Engineer: This site on DsrE, a sulfur reduction protein from Sulfobacillus, mixes acidic and basic side chains with hydrophobic ones. How does a nanobody cover the greasy parts without stranding a charge?

The target is: MAKLLVLIVSGPNDPAKVKAGLGFSIVSQQSEQVDDVKICFFADGVEVLAPGAIQPFESLIHKVQELGIFTMACQLHAEQKHLDDVIRKEQPTIDLHYVGEDLVKALTEGYQFVSF

The starting nanobody is: QVQLQESGGGLVQPGGSLRLSCAASGSDLNIDYMGWYRQTPGNQRELVATITSGGLTAYADSLKGRFTISRENAENTVYLQMNSLKPEDTAIYYCKYKIQVARIINIVYWGQGTQVTVSS

Co-folded model of the target and the binder:
């Protein structure tokens, strides 16, 4: 059965793609055909988590958290956008880390990647 | 390496109750997530309930509070209390564990299933 890693690379200016990635993660977590789901906010996607930008996505993010979907955000991209401190403080359930090695390991451990 | 053992299934009359349990063999398991699924003949397994390592629970909408999931961390065991059972609850019930083996990497285990039959 599949293990899924959902990369959200689109920022808040493309809300349809962000919502599609979060929605697909929710559907996939509940499917018996998918063993595990991880979400990574990556590139412009880290901007989704910023105060002032997150509101259109809050209901989906709350559902993601309710279902126990592990959610991370790239610390490097957050630092480059000066969002790392505020994301760490305001989104404590999201794992803010340097994700490069984690993503390579997920690839080698059979996670299938899908980007939005 | 990890083996899951379900128990507690059986025959029960409508309106009755059963408590399912599922224990994981092994020591020092980092259990991220536990869940119960059920399957009727000819259908896919459907989610019943899940519980995270932090105790956050989620339930299938159709079950409307008749079922309660809980966990005992010291024994690597998850429970499903099923009350007010109906014939449509008849199914094979499977437990599912997600074991964290690296920072973002889980390995998933399924139990062999236990039959629940609700019939007069």
């Amino acid at each position: 059965m599949a293990k899924l890693l959902v990369l959200i690379v689109s920022g808040p200016n493309d809300p349809a793609k962000v919502k599609a990635g979060l929605g697909f993660s929710i559907v996939s977590q509940q499917s018996e055909q998918v063993d595990d789901v991880k979400i990574c906010f990556f590139a412009d996607g880290v901007e989704v988590l910023a105060p002032g930008a997150i509101q259109p996505f809050e209901s989906l993010i709350h559902k993601v958290q309710e279902l126990g979907i592990f959610t991370m955000a790239c610390q490097l991209h957050a630092e480059q956008k000066h969002l790392d401190d505020v994301i760490r403080k305001e989104q404590p359930t999201i794992d803010l880390h340097y994700v490069g090695e984690d993503l390579v390991k997920a690839l080698t451990e059979g996670y299938q990647f899908v980007s939005f | 390496q990890v083996q899951l053992q379900e128990s507690g299934g059986g025959l029960v009359q409508p309106g009755g109750s059963l408590r399912l349990s599922c224990a994981a063999s092994g020591s020092d398991l980092n259990i991220d997530y536990m869940g119960w699924y059920r399957q009727t003949p000819g259908n896919q397994r459907e989610l019943v309930a899940t519980i995270t390592s932090g105790g956050l629970t989620a339930y299938a909408d159709s079950l409307k509070g008749r079922f309660t999931i809980s966990r005992e961390n010291a024994e690597n065991t998850v429970y499903l209390q099923m009350n007010s059972l109906k014939p449509e609850d008849t199914a094979i019930y499977y437990c599912k564990y997600k074991i964290q083996v690296a920072r973002i990497i889980n390995i998933v285990y399924w139990g062999q299933g236990t039959q629940v039959t609700v019939s007069s």

Analyst: We can judge that change by change. Structures and binding effects here are model predictions, and experiments might disagree. Numbering is sequential along each chain, not an antibody scheme.

Engineer: Round one is R103→N in the binder's CDR3. The arginine forms salt bridges with target D95 and D102, and hydrogen-bonds and packs with H97. The consequence?

Analyst: Decline, predicted to be large. No credible complex emerges. Short, neutral asparagine probably cannot replace a long cation between acids.

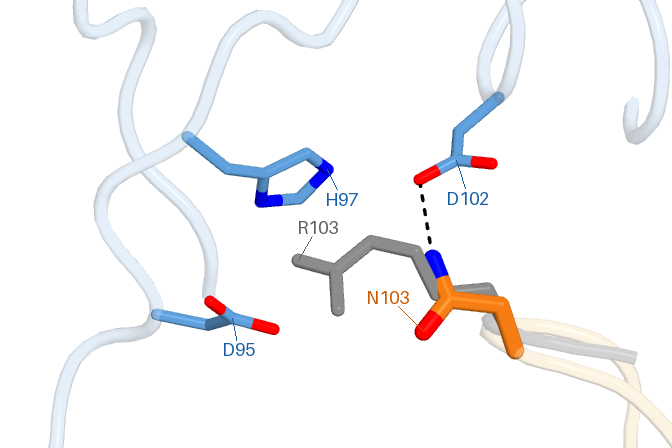
R103→N beside target D95, H97 and D102, with the old side chain gray, the new orange and the target blue. In every panel, a dashed line is a polar contact in that particular model; a bond that most other predictions lack is treated as absent in the text.

Engineer: Next come D32→N in CDR1, with K98→V and N106→S in CDR3. D32 has no steady partner. K98 bonds to target Q29 and D36, while N106 packs on target D36 and bonds through its backbone to K3 and Y111. Positive, negative or null for affinity?

Analyst: Positive, most likely, so this becomes the working design. S106 keeps the backbone bonds and adds a hydrogen bond to target K38. V98 grazes target D35 and D36, N32 grazes G68, and binder Y33 engages Q29 and G68. No change can take sole credit.

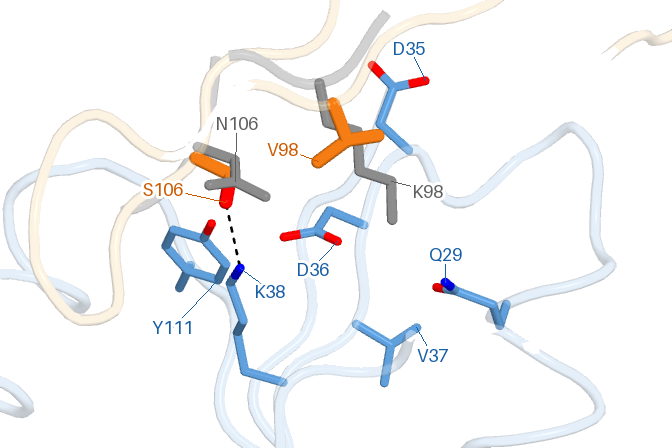
N106→S and K98→V near target D35, D36, K38 and Y111.

Engineer: What would you expect from Y33→D, T50→D in CDR2, R103→V and S106→R? Y33 contacts target Q29, D35 and G68, T50 brushes E66 and L67, R103 pairs with D95, and S106 bonds to K3, K38 and Y111.

Analyst: Expect much weaker binding, with no reliable placement. Losing the salt bridge and bringing like charges together could both contribute.

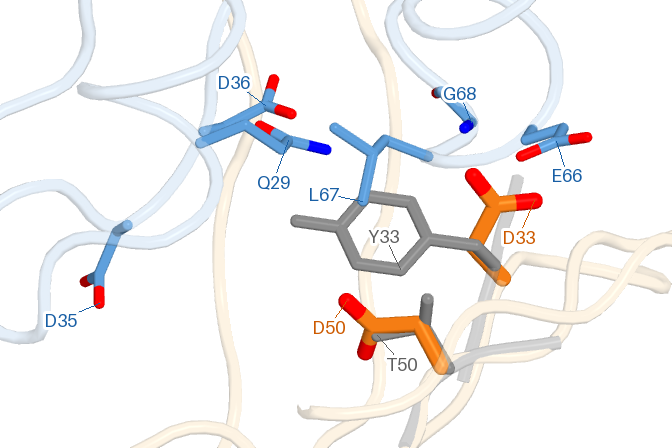
Y33→D and T50→D overlaid on the earlier pose, near target Q29, D35 and E66.

Engineer: Do Y33→R, L56→F and I104→E reduce binding? Besides Y33's contacts, CDR2's L56 rests on target Q65 and E66, and CDR3's I104 on target F70, M72, D102, L103 and A106.

Analyst: Yes, sharply, in the prediction, which finds no convincing fit. Glutamate in a largely hydrophobic patch is one suspect.

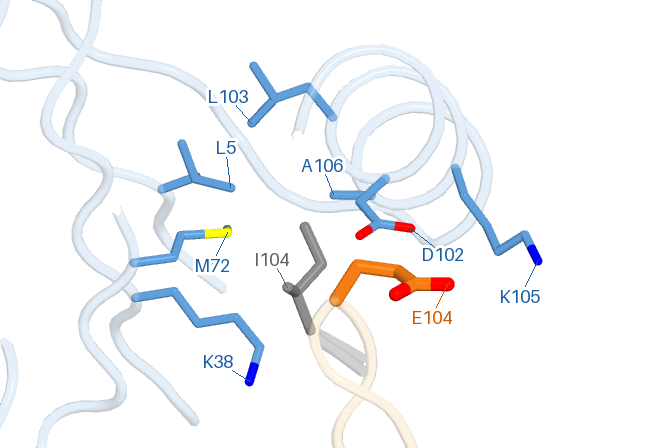
I104→E among target M72, D102, L103 and A106.

Engineer: Take A58→N, K96→Y, R103→Y and I104→K. CDR2's A58 brushes target E66 and L67, CDR3's K96 bonds to D35's backbone, R103 pairs with D95, and I104 fills that patch. Your verdict?

Analyst: A steep predicted decline, with no dependable pose. Several anchors go together, so the blame is shared or unassignable.

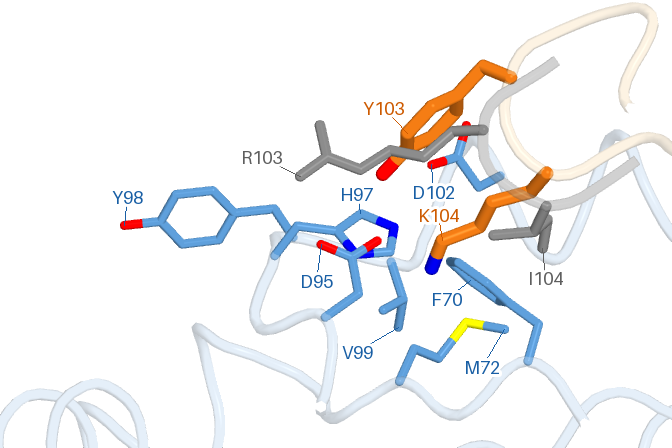
I104→K and R103→Y overlaid on the earlier pose, near target F70, M72, D95 and H97.

Engineer: How do you rate I104→G alone, at the patch around target F70 and M72?

Analyst: Strongly negative, most likely. The binder finds no settled position. Glycine removes the hydrophobic side chain and loosens the backbone, suggesting isoleucine anchors this loop.

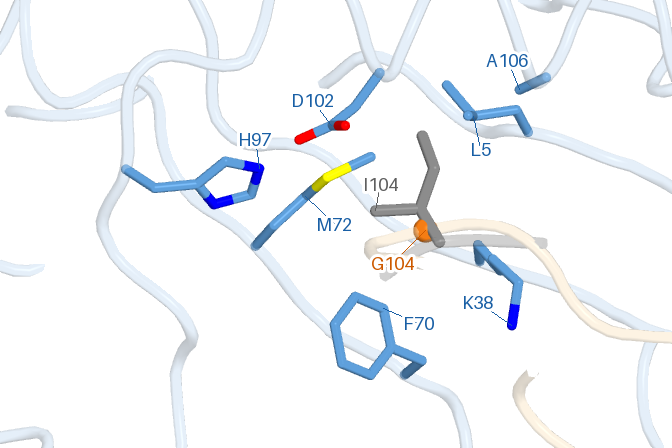
I104→G facing target F70, M72 and A106.

Engineer: What about I105→M? This CDR3 isoleucine lies against target A106, E109 and Y111.

Analyst: Expect weaker binding. Methionine keeps target E109 and Y111 but loses A106, and binder S106 loses its backbone bonds. A branched side chain may hold the loop in register better.

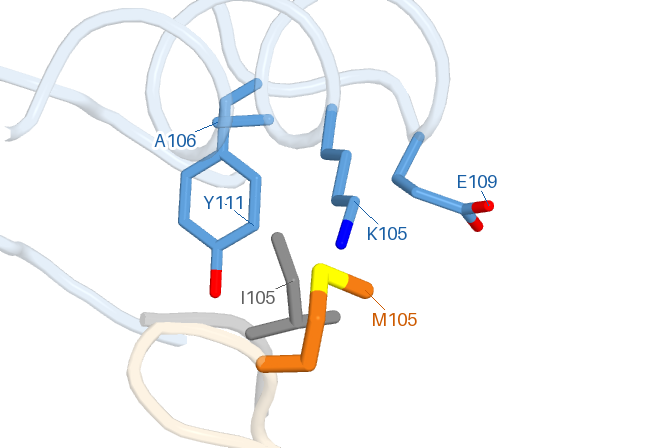
I105→M beside target A106, E109 and Y111.

Engineer: Do N32→T, L56→H and A58→M cost affinity? N32 grazes target G68, L56 packs on Q65 and E66, and A58 brushes E66 and L67.

Analyst: Yes, they are predicted to. M58 gains packing on target K63 and L67, but H56 only skims E66, T32 has no steady partner, and binder Y33 loses contacts. Those losses may outweigh the gain.

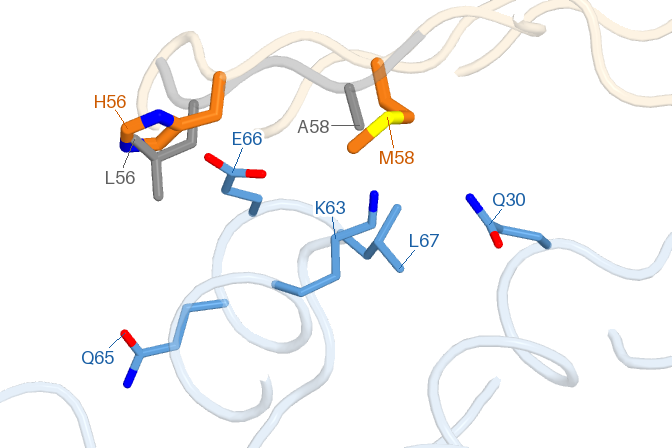
A58→M and L56→H near target K63, Q65, E66 and L67.

Engineer: A verdict on V98→S, where valine lightly touches target D35 and D36?

Analyst: Improvement, as modelled, and it carries forward. Serine only grazes target D36. Binder Y37 gains a bond to target Q29's backbone, while binder W110 loses one to D35. A small polar group may suit these acidic surroundings, though the contacts hardly explain the gain.

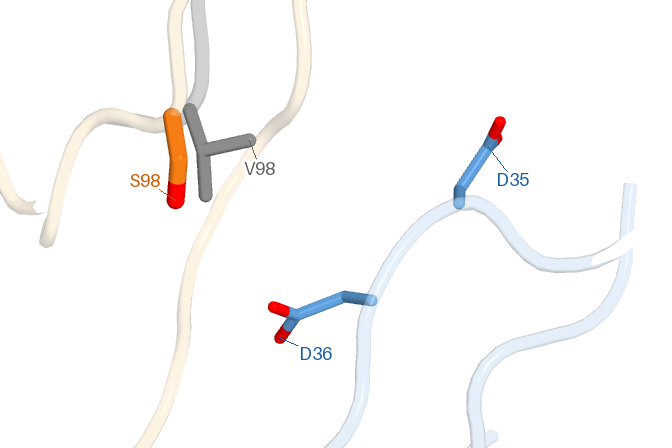
V98→S beside target D35 and D36.

Engineer: Rate S98→R, replacing that light touch on target D36.

Analyst: Negative, most likely. Arginine forms a salt bridge with target D36 and bonds to G68's backbone, but approaches positive K38. Binder Y33 and Y37 lose their bonds to target Q29. Repulsion and crowding probably cost more than the bridge earns.

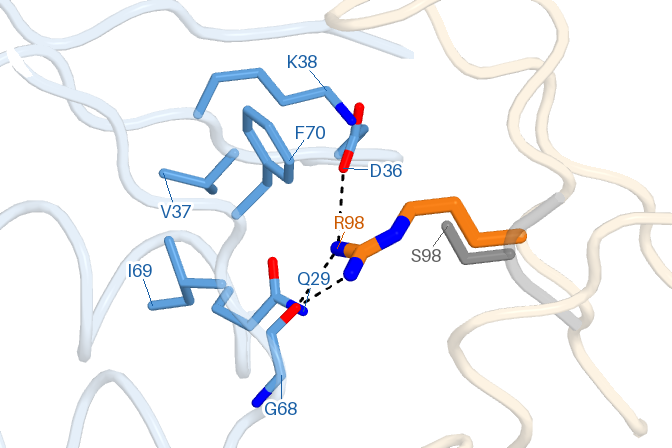
S98→R among target Q29, D36, K38 and G68.

Engineer: What would R103→H do? The arginine pairs with target D95 and packs on H97.

Analyst: Expect weaker binding. Histidine hydrogen-bonds to target D95 and D102 and still packs on H97, but the salt bridge goes. As with asparagine, the missing full charge seems to matter.

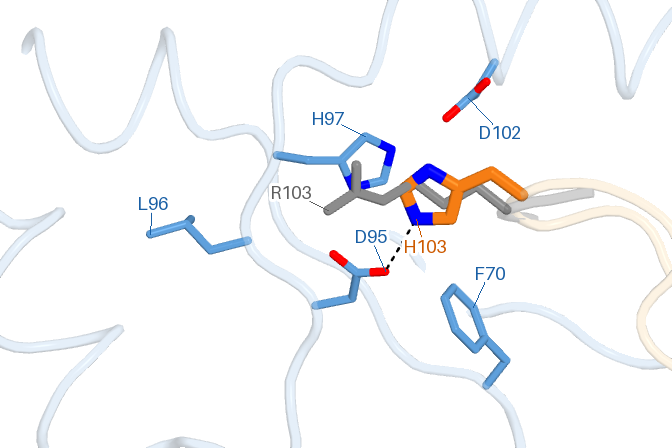
R103→H beside target D95, H97 and D102.

Engineer: Do N32→W and Y33→L, with Q100→P and I107→A in CDR3, reduce binding? N32 now grazes target K38, Y33 engages Q29 and G68, Q100 brushes F70, and I107 has no steady partner.

Analyst: No, predicted binding increases, making this the working design. W32 packs on target F70 and bonds to G68's backbone. L33 skims target Q29, L67 and G68, while P100 and A107 make no lasting contact. Tryptophan's broad ring and NH plausibly help, but its effect is not isolated.

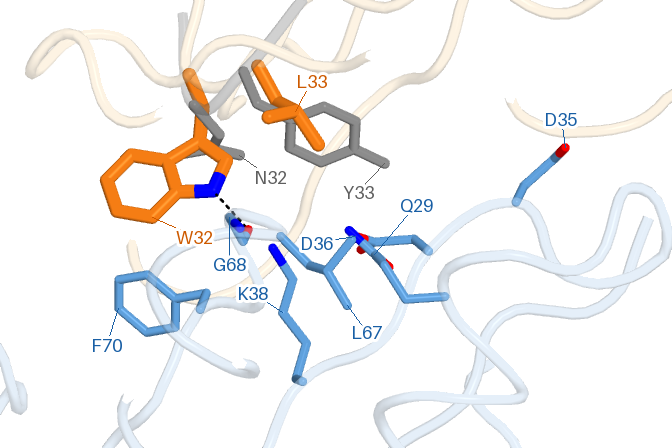
Y33→L and N32→W near target Q29, L67, G68 and F70.

Engineer: Your verdict on S106→K? Serine bonds to target K38 and, through its backbone, Y111.

Analyst: A large predicted decline. Both bonds vanish and the lysine sits near target K38. Like charges probably repel, displacing the loop.

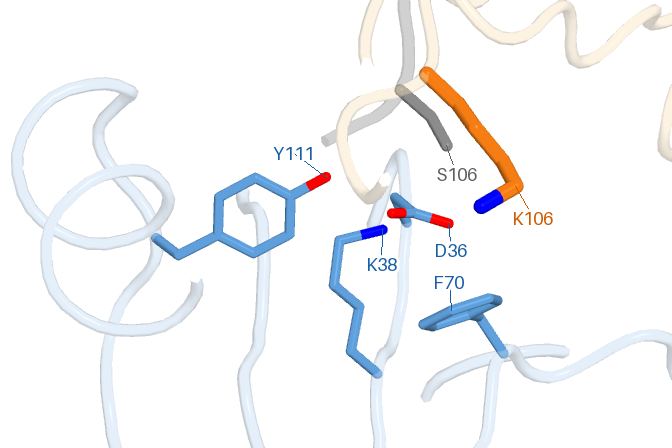
S106→K near target D36, K38 and Y111.

Engineer: Rate L33→F, T50→D and I104→L. L33 skims target Q29, L67 and G68, T50 brushes E66 and L67, and I104 packs on F70, M72, D102 and L103.

Analyst: Very negative, most likely, with no trustworthy pose. Aspartate near target E66 may repel, so we cannot conclude that leucine itself is unsuitable.

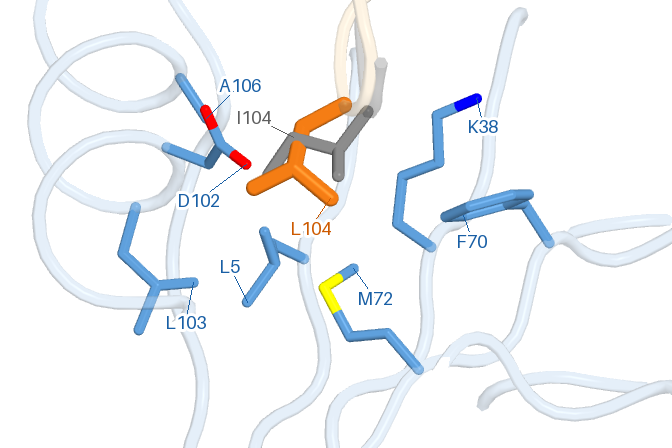
I104→L among target F70, M72, D102 and L103.

Engineer: What do you expect from M34→P in CDR1? Methionine has no steady target contact.

Analyst: Expect far weaker binding, as no clear complex forms. Contacts cannot explain it. This position usually faces a nanobody's core, where proline could disrupt the fold.

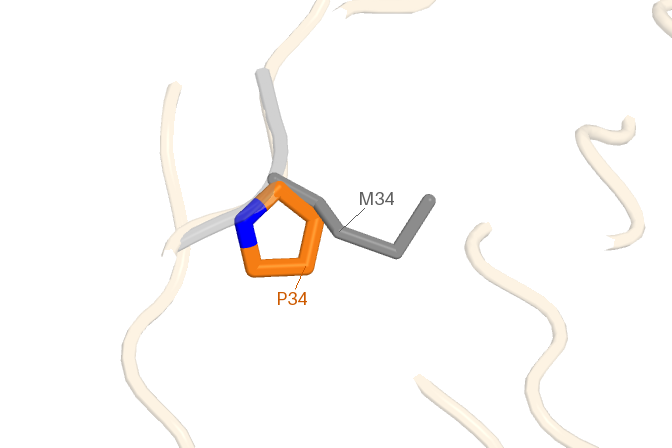
M34→P overlaid on the earlier pose, with no target residue close enough to draw.

Engineer: Do L33→M, T57→F and I105→Q reduce binding? L33 skims target Q29, L67 and G68, CDR2's T57 brushes E66, and I105 packs on target K105, A106, E109 and Y111.

Analyst: Yes, heavily, by prediction, leaving no plausible docking. Polar glutamine may pack poorly there, though the other changes could contribute.

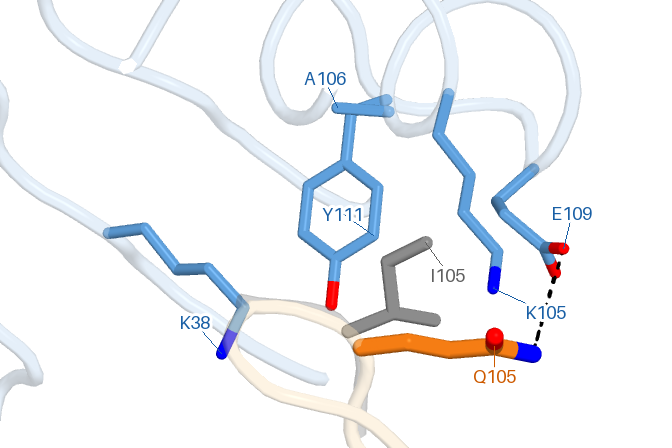
I105→Q beside target K105, A106, E109 and Y111.

Engineer: And W32→N, A102→S and S106→N? W32 holds target G68 and F70, CDR3's A102 grazes K105, and S106 bonds to K38 and Y111.

Analyst: A large computed decline. N32 has no steady contact, and S102 still grazes target K105. N106 bonds to target D36 and K38 but loses Y111. Losing the tryptophan's packing and that backbone bond may both matter.

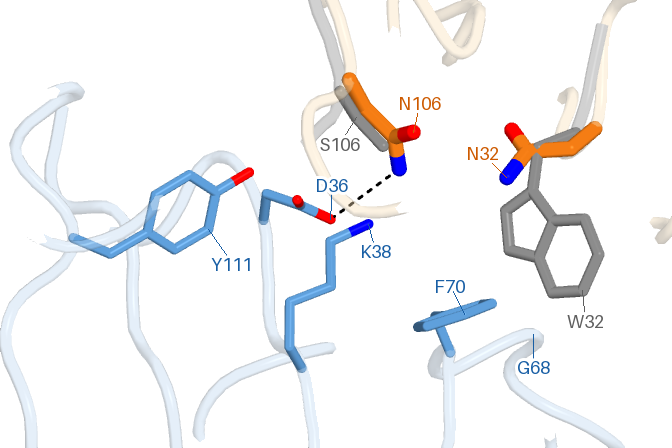
S106→N and W32→N near target K38, G68, F70 and Y111.

Engineer: Which design comes out best?

Analyst: The one from round twelve, predicted to be far better than the start, with a confidently modelled interface. It carries D32→W, Y33→L, K98→S, Q100→P, N106→S and I107→A.

Its sequence is: QVQLQESGGGLVQPGGSLRLSCAASGSDLNIWLMGWYRQTPGNQRELVATITSGGLTAYADSLKGRFTISRENAENTVYLQMNSLKPEDTAIYYCKYSIPVARIISAVYWGQGTQVTVSS

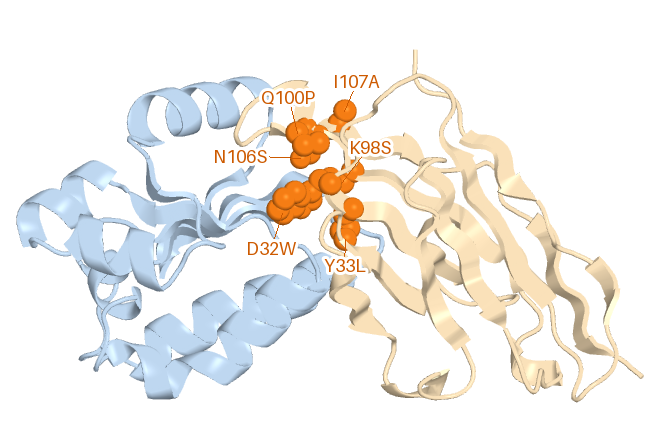
The final complex, with the target pale blue, the binder pale orange and side chains differing from the start as orange spheres.

Engineer: So what does this target want?

Analyst: The predictions favor a CDR3 with arginine at 103 for target D95, isoleucine at 104 for the F70 and M72 patch, and isoleucine at 105 against target A106 and Y111. They prefer small, neutral serines at binder 98 and 106, the latter bonding to target K38. Tryptophan at binder 32 looks useful against target F70, though it only appears among combined changes. Binder Q44, R45, L47, L56, A58, K96, V108 and W110 supply supporting contacts.

The predictions argue against positive charges near target K38, stripping away binder R103's charge or I104's bulk, and proline at binder 34.